Design review: a nanobody against a Ferruginibacter response regulator

The target is a response regulator transcription factor from Ferruginibacter, possibly a single domain of it. The site spans two helices and neighboring loops, where hydrophobic side chains lie among charged ones. All structures and binding effects described here are computed, not measured.

Target sequence: MYNILIVEDEVELSHLYVRLFSLCRYRIKVVSAGKDIHAVITDYQPDVILLDIYLRGEDGRDICKEIKQIHQNIPIILVSTANQLKQMADACGADDYIEKPFDIYNIMNKVARWGKGCEKLKLDSAK

Starting nanobody sequence: QVQLVESGGGLVQAGGSLRLSCAASESISSFVIFGWFRQAPGPEREFVATIFVSDGFTYYRNSVKGRFTISRDNAKNTVYLQMNNMKPEDTAVYYCAALRFPGGASGRLKEYWGQGTQVTVSS

A model of the two together, with the target as the first chain:
């Protein structure tokens, strides 16, 4: 059982994530803000963090840097519509990134790679 | 062998409507997700809409929200995409896709794709 922490303030997208990752029996926690993120991480013990850059009143890149200063071994995947997302991910220490609008199959594969999780999230090549 | 067959594509004027159908060769209840994707010349294939089989939850690409509706008819083993108020930028080949666990405890989701149906929106 792997713990996914999702930092996302869009309610409909959060509902999508919960359904998507429940297919593989991931434990899922969603928070809408980076406030008290270290306490959340300590309590929940995530194996992978899915982090939106654009949060109301906050920048996910700053949250990523803050997390990495204390919890540098926890994989962080940035999610954004931003151009040059790879460069932004590298600059804040994120381990991976996903561009919006995204293919739901791609996000499943990325989480499985970093979460070292359920084979159900890993998609084979076409067959 | 799972087959997905799209139909209902064609030429439509801007502001018009089309309904796409995706007929599955097996029961919809054996799948976990159905989705519609589209591919226009140049850009990569893009997500349009998805429906979760277990509870009917739907999610849409922002640019089609309020104009497109994904639905299903379990009795007919068919998933639909109702496309209203169509725009020239909706022009693409539309693909039906589905995810399923292919039996037993393999732990791998398998994806299935149709062959696509052309949709052209003229100004």
């Amino acid at each position: 059982m792997y713990n996914i922490l999702i930092v996302e303030d869009e309610v409909e997208l959060s509902h999508l994530y919960v359904r998507l990752f429940s297919l593989c029996r991931y434990r899922i926690k969603v928070v809408s803000a980076g406030k008290d993120i270290h306490a959340v991480i300590t309590d929940y013990q995530p194996d992978v963090i899915l982090l939106d850059i654009y949060l109301r009143g906050e920048d996910g890149r700053d949250i990523c840097k803050e997390i990495k200063q204390i919890h540098q071994n926890i994989p962080i995947i940035l999610v954004s519509t931003a151009n040059q997302l790879k460069q932004m991910a590298d600059a804040c220490g994120a381990d991976d990134y996903i561009e919006k609008p995204f293919d739901i199959y791609n996000i499943m594969n990325k989480v499985a790679r970093w979460g070292k999780g359920c084979e159900k999230l890993k998609l084979d090549s076409a067959k | 062998q799972v087959q997905l067959v799209e139909s209902g594509g064609g030429l439509v004027q801007a502001g018009g409507s089309l309904r796409l159908s995706c007929a599955a060769s097996e029961s919809i209840s054996s799948f976990v997700i159905f989705g519609w994707f589209r591919q226009a010349p140049g850009p990569e294939r893009e997500f349009v809409a998805t429906i979760f089989v277990s509870d009917g939850f739907t999610y849409y690409r922002n640019s089609v929200k309020g104009r497109f509706t994904i639905s299903r008819d379990n009795a007919k083993n068919t998933v639909y995409l109702q496309m209203n108020n169509m725009k020239p930028e909706d022009t693409a080949v539309y693909y039906c896709a589905a995810l399923r666990f292919p039996g037993g405890a393999s732990g791998r989701l398998k994806e299935y794709w149709g062959q696509g149906t052309q949709v052209t929106v003229s100004s």

Numbering is sequential along each chain, with no antibody scheme. At the start, the binder's CDR2 covers the helix bearing target Leu16 and Arg19, CDR1 meets target Leu23, and CDR3 and the framework surround target Tyr105. CDR3 also reaches the target's C-terminal tail. Each trial modifies the working design, meaning the best so far, and substitutions always refer to the binder.

Trial 1. D55L+F57G+R108Y replaces Asp55 and Arg108, salt-bridged to target Arg19 and Glu119 respectively, and Phe57, which rests on target His15, Leu16 and Arg19. The predicted verdict is a greatly impaired binder, and the starting design stays. No reliable pose emerges. Losing an aromatic ring and both charge pairs probably removes too much, though their effects cannot be separated.

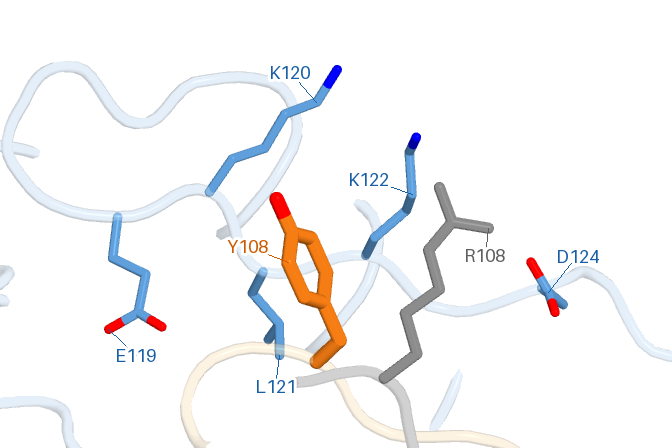
R108Y is shown with the old side chain gray, the new one orange, and target residues including Glu119, Lys120 and Lys122 blue. Dashes in these pictures mark polar contacts in a single prediction; the description keeps to bonds found in a majority of the models.

Trial 2. P102D+K110V changes two CDR3 residues that have no consistent target partner. The predicted binding outcome is a gain, and both substitutions are carried forward. Val110 meets target Leu123, while Asp102 remains free. Binder Leu99 takes over target Lys120 from binder Phe101, and binder Arg108 and Leu109 pick up target Leu121 and Leu23, respectively. Valine plausibly suits a leucine neighbor better than lysine does, but removing proline may also help the loop settle.

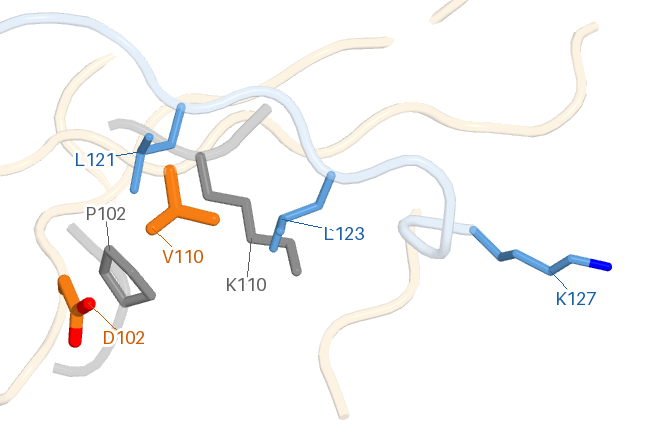
K110V and P102D are shown with target Leu121, Leu123 and Lys127.

Trial 3. G35R+Y112D alters Gly35 in CDR1, which grazes target Tyr105, and Tyr112 in CDR3, which lies against target Leu123. In terms of predicted binding, this is a step backward, and neither is kept. Arg35 pairs with target Asp103 and meets Ile104 and Tyr105, and CDR3 gains hydrogen bonds. However, the pose shifts: binder Phe37 leaves target Tyr105, and binder Phe47 and Thr50 leave target Ile104. The bulky arginine may wedge apart hydrophobic packing worth more than the new polar contacts.

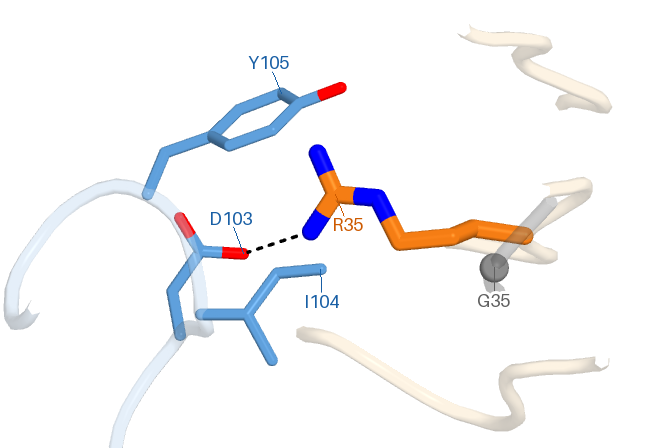
G35R is shown with target Asp103, Ile104 and Tyr105.

Trial 4. Y59R+E111S replaces Tyr59, which covers target Glu12, Leu13 and Leu16, and Glu111, which touches target Tyr105 and Lys122, pairs with Lys120 and shares a backbone hydrogen bond with Leu121. The computed verdict is a much weaker binder, so the working design stands. The variant cannot be placed reliably. Arginine may be a poor replacement for a ring over leucines, and serine cannot keep the salt bridge.

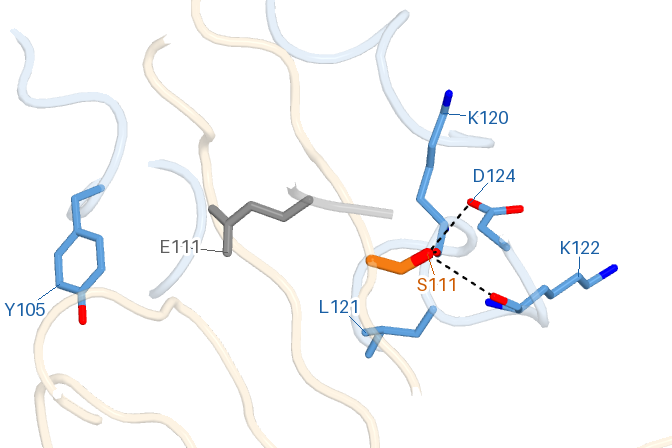
E111S is shown with target Tyr105, Lys120, Leu121 and Lys122.

Trial 5. S54R+S106G+E111R changes two serines without lasting contacts and reverses the charge of Glu111, the partner of target Lys120. The modelled binding outcome is a gain, and all three enter the working design. The pose shifts, and Arg111 forms a salt bridge with target Asp103 while lying against Tyr105. That pairing may outweigh both the loss of contacts with target Lys120 and Leu121 and the like charge that Arg54 brings near target Arg19. Gly106 stays off the target, and no substitution's contribution is isolated.

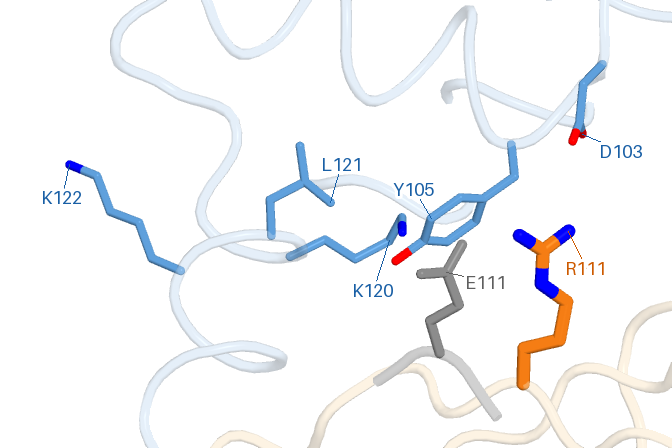
E111R is shown with target Asp103, Tyr105 and Lys120.

Trial 6. F57Q+G107I replaces the ring over target His15, Leu16 and Arg19, along with a CDR3 glycine that has no regular partner. For predicted binding, this is a large step backward, and it is discarded. No dependable pose results. Glutamine may cover the helix poorly, or isoleucine may restrict a loop that needs flexibility.

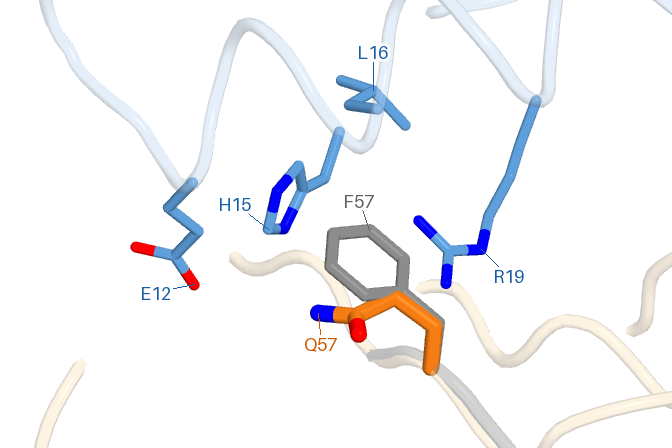
F57Q is overlaid on the earlier pose with target His15, Leu16 and Arg19.

Trial 7. F52Y+D55N+Y59W+L109N alters Phe52, seated on target Leu16, Arg19 and Leu20; Asp55, paired with target Arg19; Tyr59, over target Glu12, Leu13 and Leu16; and Leu109, against target Leu23. The predicted verdict is a severely impaired binder, and nothing is kept. The pose is uncertain, but added polarity beside leucines and a neutralized salt bridge are plausible costs.

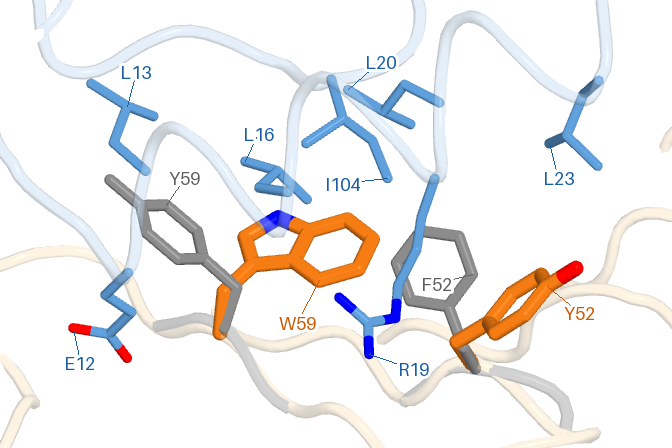
Y59W and F52Y are overlaid on the earlier pose with target Glu12, Leu13, Leu16, Arg19 and Leu20.

Trial 8. D55N+F57L+F101Q+R111T changes Asp55 and Phe57 around target Arg19, Phe101, now against target Leu23, and Arg111, on target Asp103 and Tyr105. The expected binding outcome is a heavy loss, leaving the working design unchanged. The variant has no trustworthy placement. Removing a charge and a ring from both CDR2 and CDR3 probably loosens the two loops together.

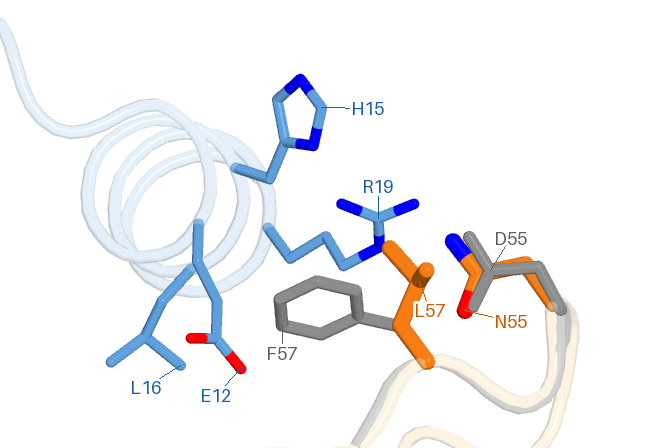
F57L and D55N are overlaid on the earlier pose with target His15, Leu16 and Arg19.

Trial 9. D55E+G107T+R108Y+R111M replaces Asp55 and Arg111, paired with target Arg19 and Asp103 respectively, the unengaged Gly107, and Arg108, which skims target Asp124. Predicted binding falls far behind the working design, and the set is dropped. Tyr108 meets target Glu119, Lys120 and Lys122, and Thr107 brushes the tail. Met111 keeps target Tyr105 but loses the salt bridge, and Glu55 scarcely contacts target Arg19. Extra tail contact apparently cannot replace these charge pairs, and side-chain length may matter as much as charge at position 55.

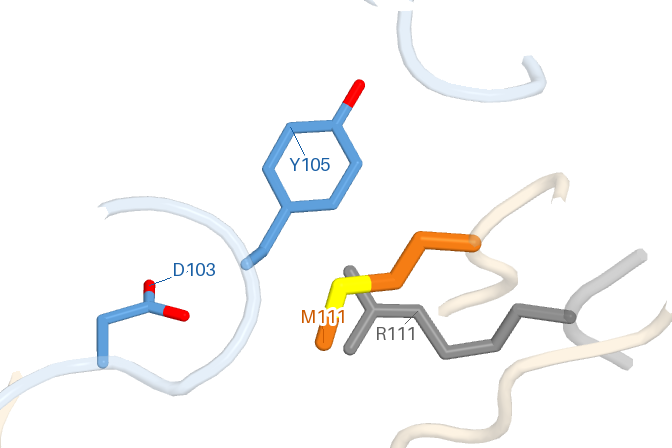
R111M is shown with target Asp103 and Tyr105.

Trial 10. I33N+F52Y+G106R+L109V changes Ile33, now on target Ile104; Phe52, on target Leu16, Arg19 and Leu20; the free Gly106; and Leu109, on target Leu23. The computed verdict is a greatly impaired binder, which is set aside. With no credible pose, the cause is unclear, although polar or shorter side chains would be expected to fit these hydrophobic partners less well.

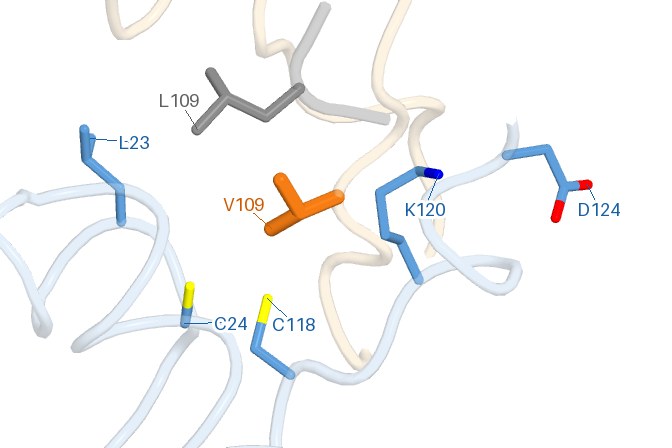
L109V is shown with target Leu23, Cys24 and Cys118.

Trial 11. V32G+Y59W+V110I+R111K alters Val32 on target Leu23, Tyr59 on target Glu12, Leu13 and Leu16, Val110 at the edge of target Asp124, and Arg111 on target Asp103 and Tyr105. The predicted binding outcome is a loss, and none is retained. Trp59 keeps the same partners, while Gly32 and Ile110 make only glancing contact. Lys111 holds target Tyr105 and adds packing and backbone hydrogen bonds along the tail, but lacks the bridge to target Asp103. That absence and thinner coverage of target Leu23 are the likely costs.

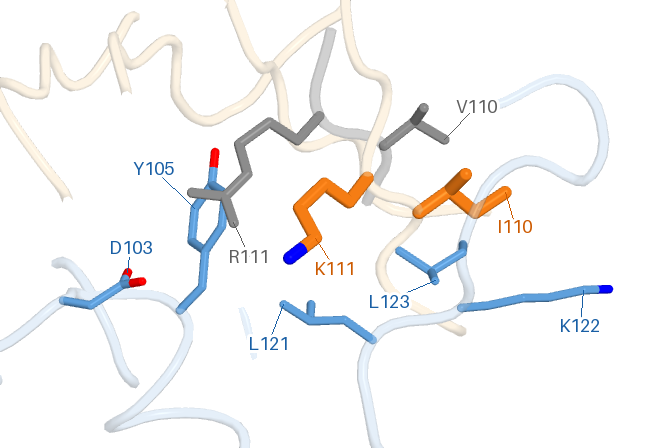
R111K and V110I are shown with target Asp103, Tyr105, Lys122 and Leu123.

Trial 12. D55Y+F101N replaces the acid paired with target Arg19 and the ring against target Leu23. In modelled binding, this is a large step backward, so the working design holds. No convincing pose is found. Tyrosine cannot balance arginine's charge, and asparagine offers leucine little hydrophobic surface, so either could contribute.

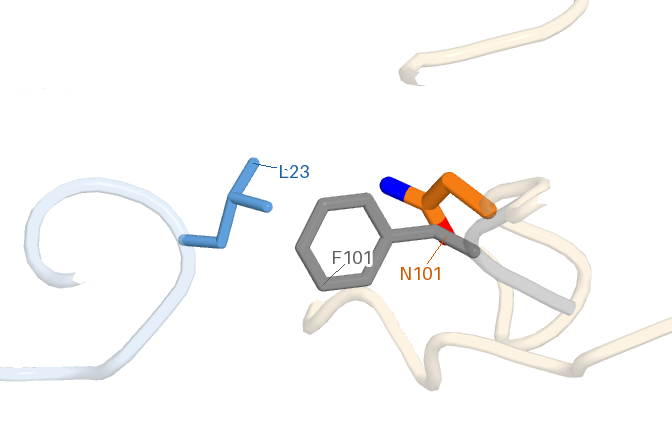
F101N is overlaid on the earlier pose with target Leu23.

Trial 13. F52W+F101Y+G106A enlarges Phe52, on target Leu16, Arg19 and Leu20; Phe101, on target Leu23; and the unengaged Gly106. The predicted verdict is a much weaker binder, and it is not adopted. Trp52 keeps its partners, Tyr101 only brushes target Leu23, and Ala106 stays free. These modest contact changes do not explain so large a drop.

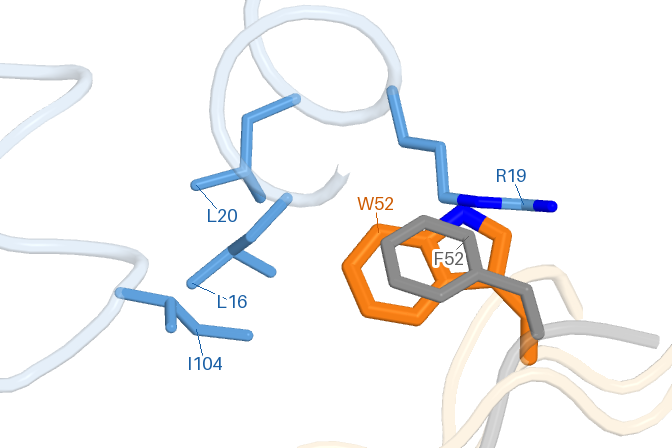
F52W is shown with target Leu16, Arg19, Leu20 and Ile104.

Trial 14. F57H+T58S+Y59S+R108W changes the two rings lying along the target helix from Glu12 to Arg19, plus Thr58 and Arg108, which graze target Glu12 and Asp124 respectively. The computed binding outcome is a large loss, and nothing carries forward. The pose is unresolved. Smaller, more polar CDR2 side chains probably leave target Leu13 and Leu16 poorly covered.

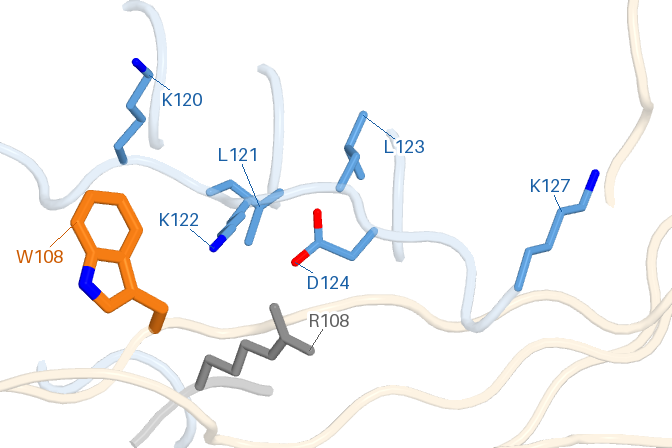
R108W is shown with target Lys120, Lys122, Asp124 and Lys127.

Trial 15. D55E+F57H+Y59F+L109F replaces Asp55 and Phe57 around target Arg19, Tyr59 over target Glu12, Leu13 and Leu16, and Leu109 beside target Leu23. Predicted binding takes a large step backward, and the set is rejected. No pose is firm enough to interpret. The CDR2 fit may be sensitive even to similar side chains, but no single substitution can be blamed.

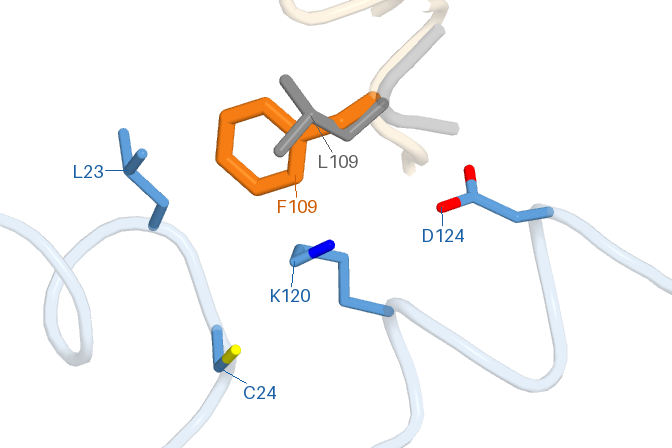
L109F is overlaid on the earlier pose with target Leu23, Cys24 and Lys120.

Trial 16. V32F+F101R+D102Y+L109F changes Val32, Phe101 and Leu109, all against target Leu23, and the unengaged Asp102. The predicted verdict is an improved binder, which becomes the working design. Phe32 stays on target Leu23, while Arg101 hydrogen-bonds to that residue's backbone and pairs with target Glu119. Phe109 spans target Leu23, Met108 and Leu121 and shares a backbone hydrogen bond with Lys122. Binder Tyr102 and Trp113 reach target Lys122 and Ala126, respectively. Together, the substitutions appear to tie the helices and tail into one surface. L109F also occurs in trial 15, so it does not secure a gain regardless of its companions.

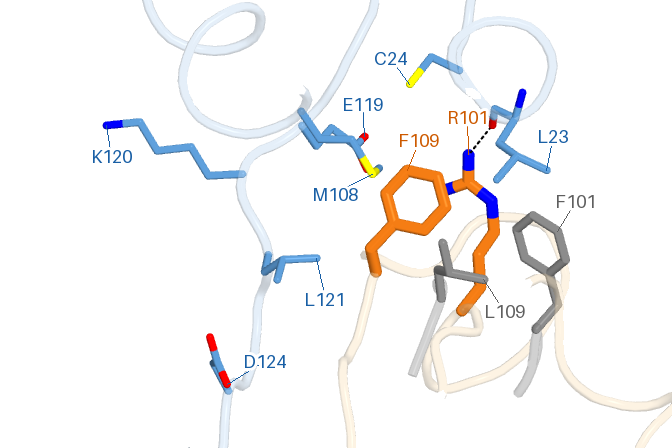
L109F and F101R are shown with target Leu23, Met108, Glu119 and Leu121.

Trial 17. Y59F+R108M+V110F alters Tyr59 on target Glu12, Leu13 and Leu16, Arg108 on target Lys122, and Val110 on target Leu123. The expected binding outcome is a loss, and the working design stays. Phe59 and Phe110 keep their partners, but Met108 only skims target Lys120, and binder Trp113 leaves target Ala126. A looser hold on the tail may be responsible, though the missing tyrosine hydroxyl could also matter.

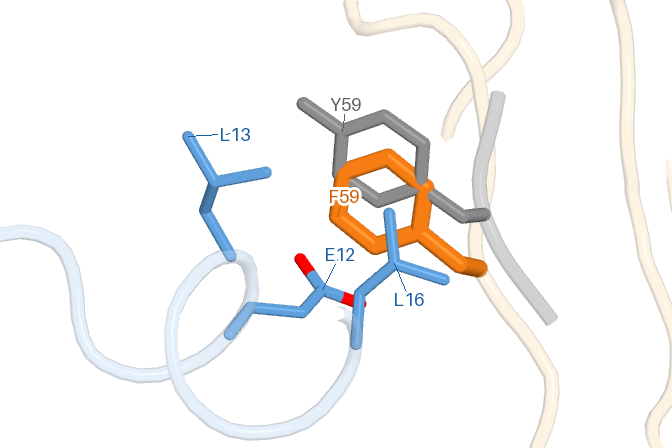
Y59F is shown with target Glu12, Leu13 and Leu16.

Trial 18. F52L+Y59F+V110L replaces Phe52 on target Leu16, Arg19 and Leu20, Tyr59 on target Glu12, Leu13 and Leu16, and Val110 on target Leu123. In terms of predicted binding, this is a large step backward, and it is dropped. Leu52 retains only target Arg19, Phe59 keeps its partners, and Leu110 moves to target Lys122. Binder Asp55 loses its packing against target Arg19, binder Arg101 its bridge to target Glu119, and binder Trp113 its contact with target Ala126. Leucine seems too small for the space Phe52 fills, which may unsettle the wider interface.

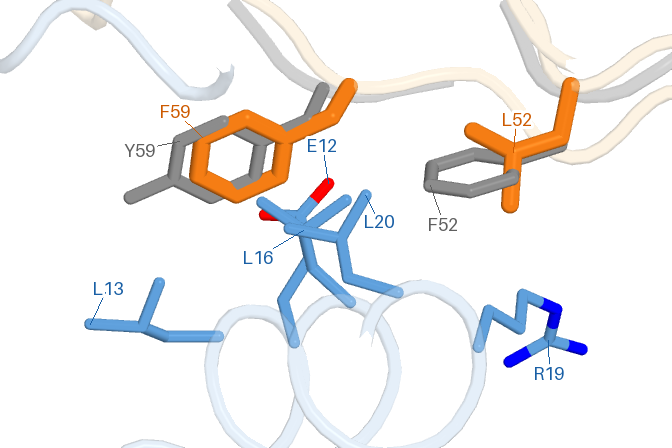
Y59F and F52L are shown with target Glu12, Leu13, Leu16, Arg19 and Leu20.

The best design overall comes from trial 16 and is predicted to bind far better than the start. It accumulates trials 2, 5 and 16, giving V32F+S54R+F101R+P102Y+S106G+L109F+K110V+E111R.

Final nanobody sequence: QVQLVESGGGLVQAGGSLRLSCAASESISSFFIFGWFRQAPGPEREFVATIFVRDGFTYYRNSVKGRFTISRDNAKNTVYLQMNNMKPEDTAVYYCAALRRYGGAGGRFVRYWGQGTQVTVSS

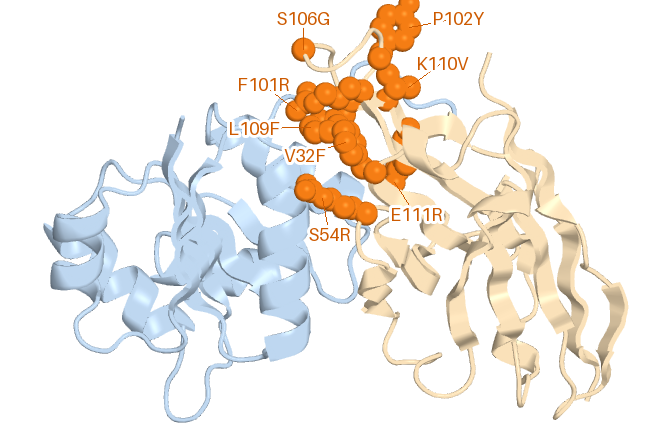
The final complex is shown with the target pale blue, the binder pale orange, and side chains that differ from the start as orange spheres.

The predictions favor a binder that covers the helix around target Leu16 with Phe52, Phe57 and Tyr59, and pairs Asp55 with target Arg19. Every trial altering one of these CDR2 positions fares worse, even with conservative replacements, although none is changed alone. They also favor Arg111 against target Asp103 and Tyr105, hydrophobic bulk at binder positions 32 and 109 around target Leu23, Arg101 reaching target Glu119, and Val110 beside target Leu123. These preferences likewise come from combined substitutions.

The predictions argue against shrinking the CDR2 rings or making them more polar, lengthening or neutralizing binder Asp55, and crowding binder position 35. They favor new contacts with the target's tail when the helix packing and the salt bridges to target Arg19 and Asp103 stay intact.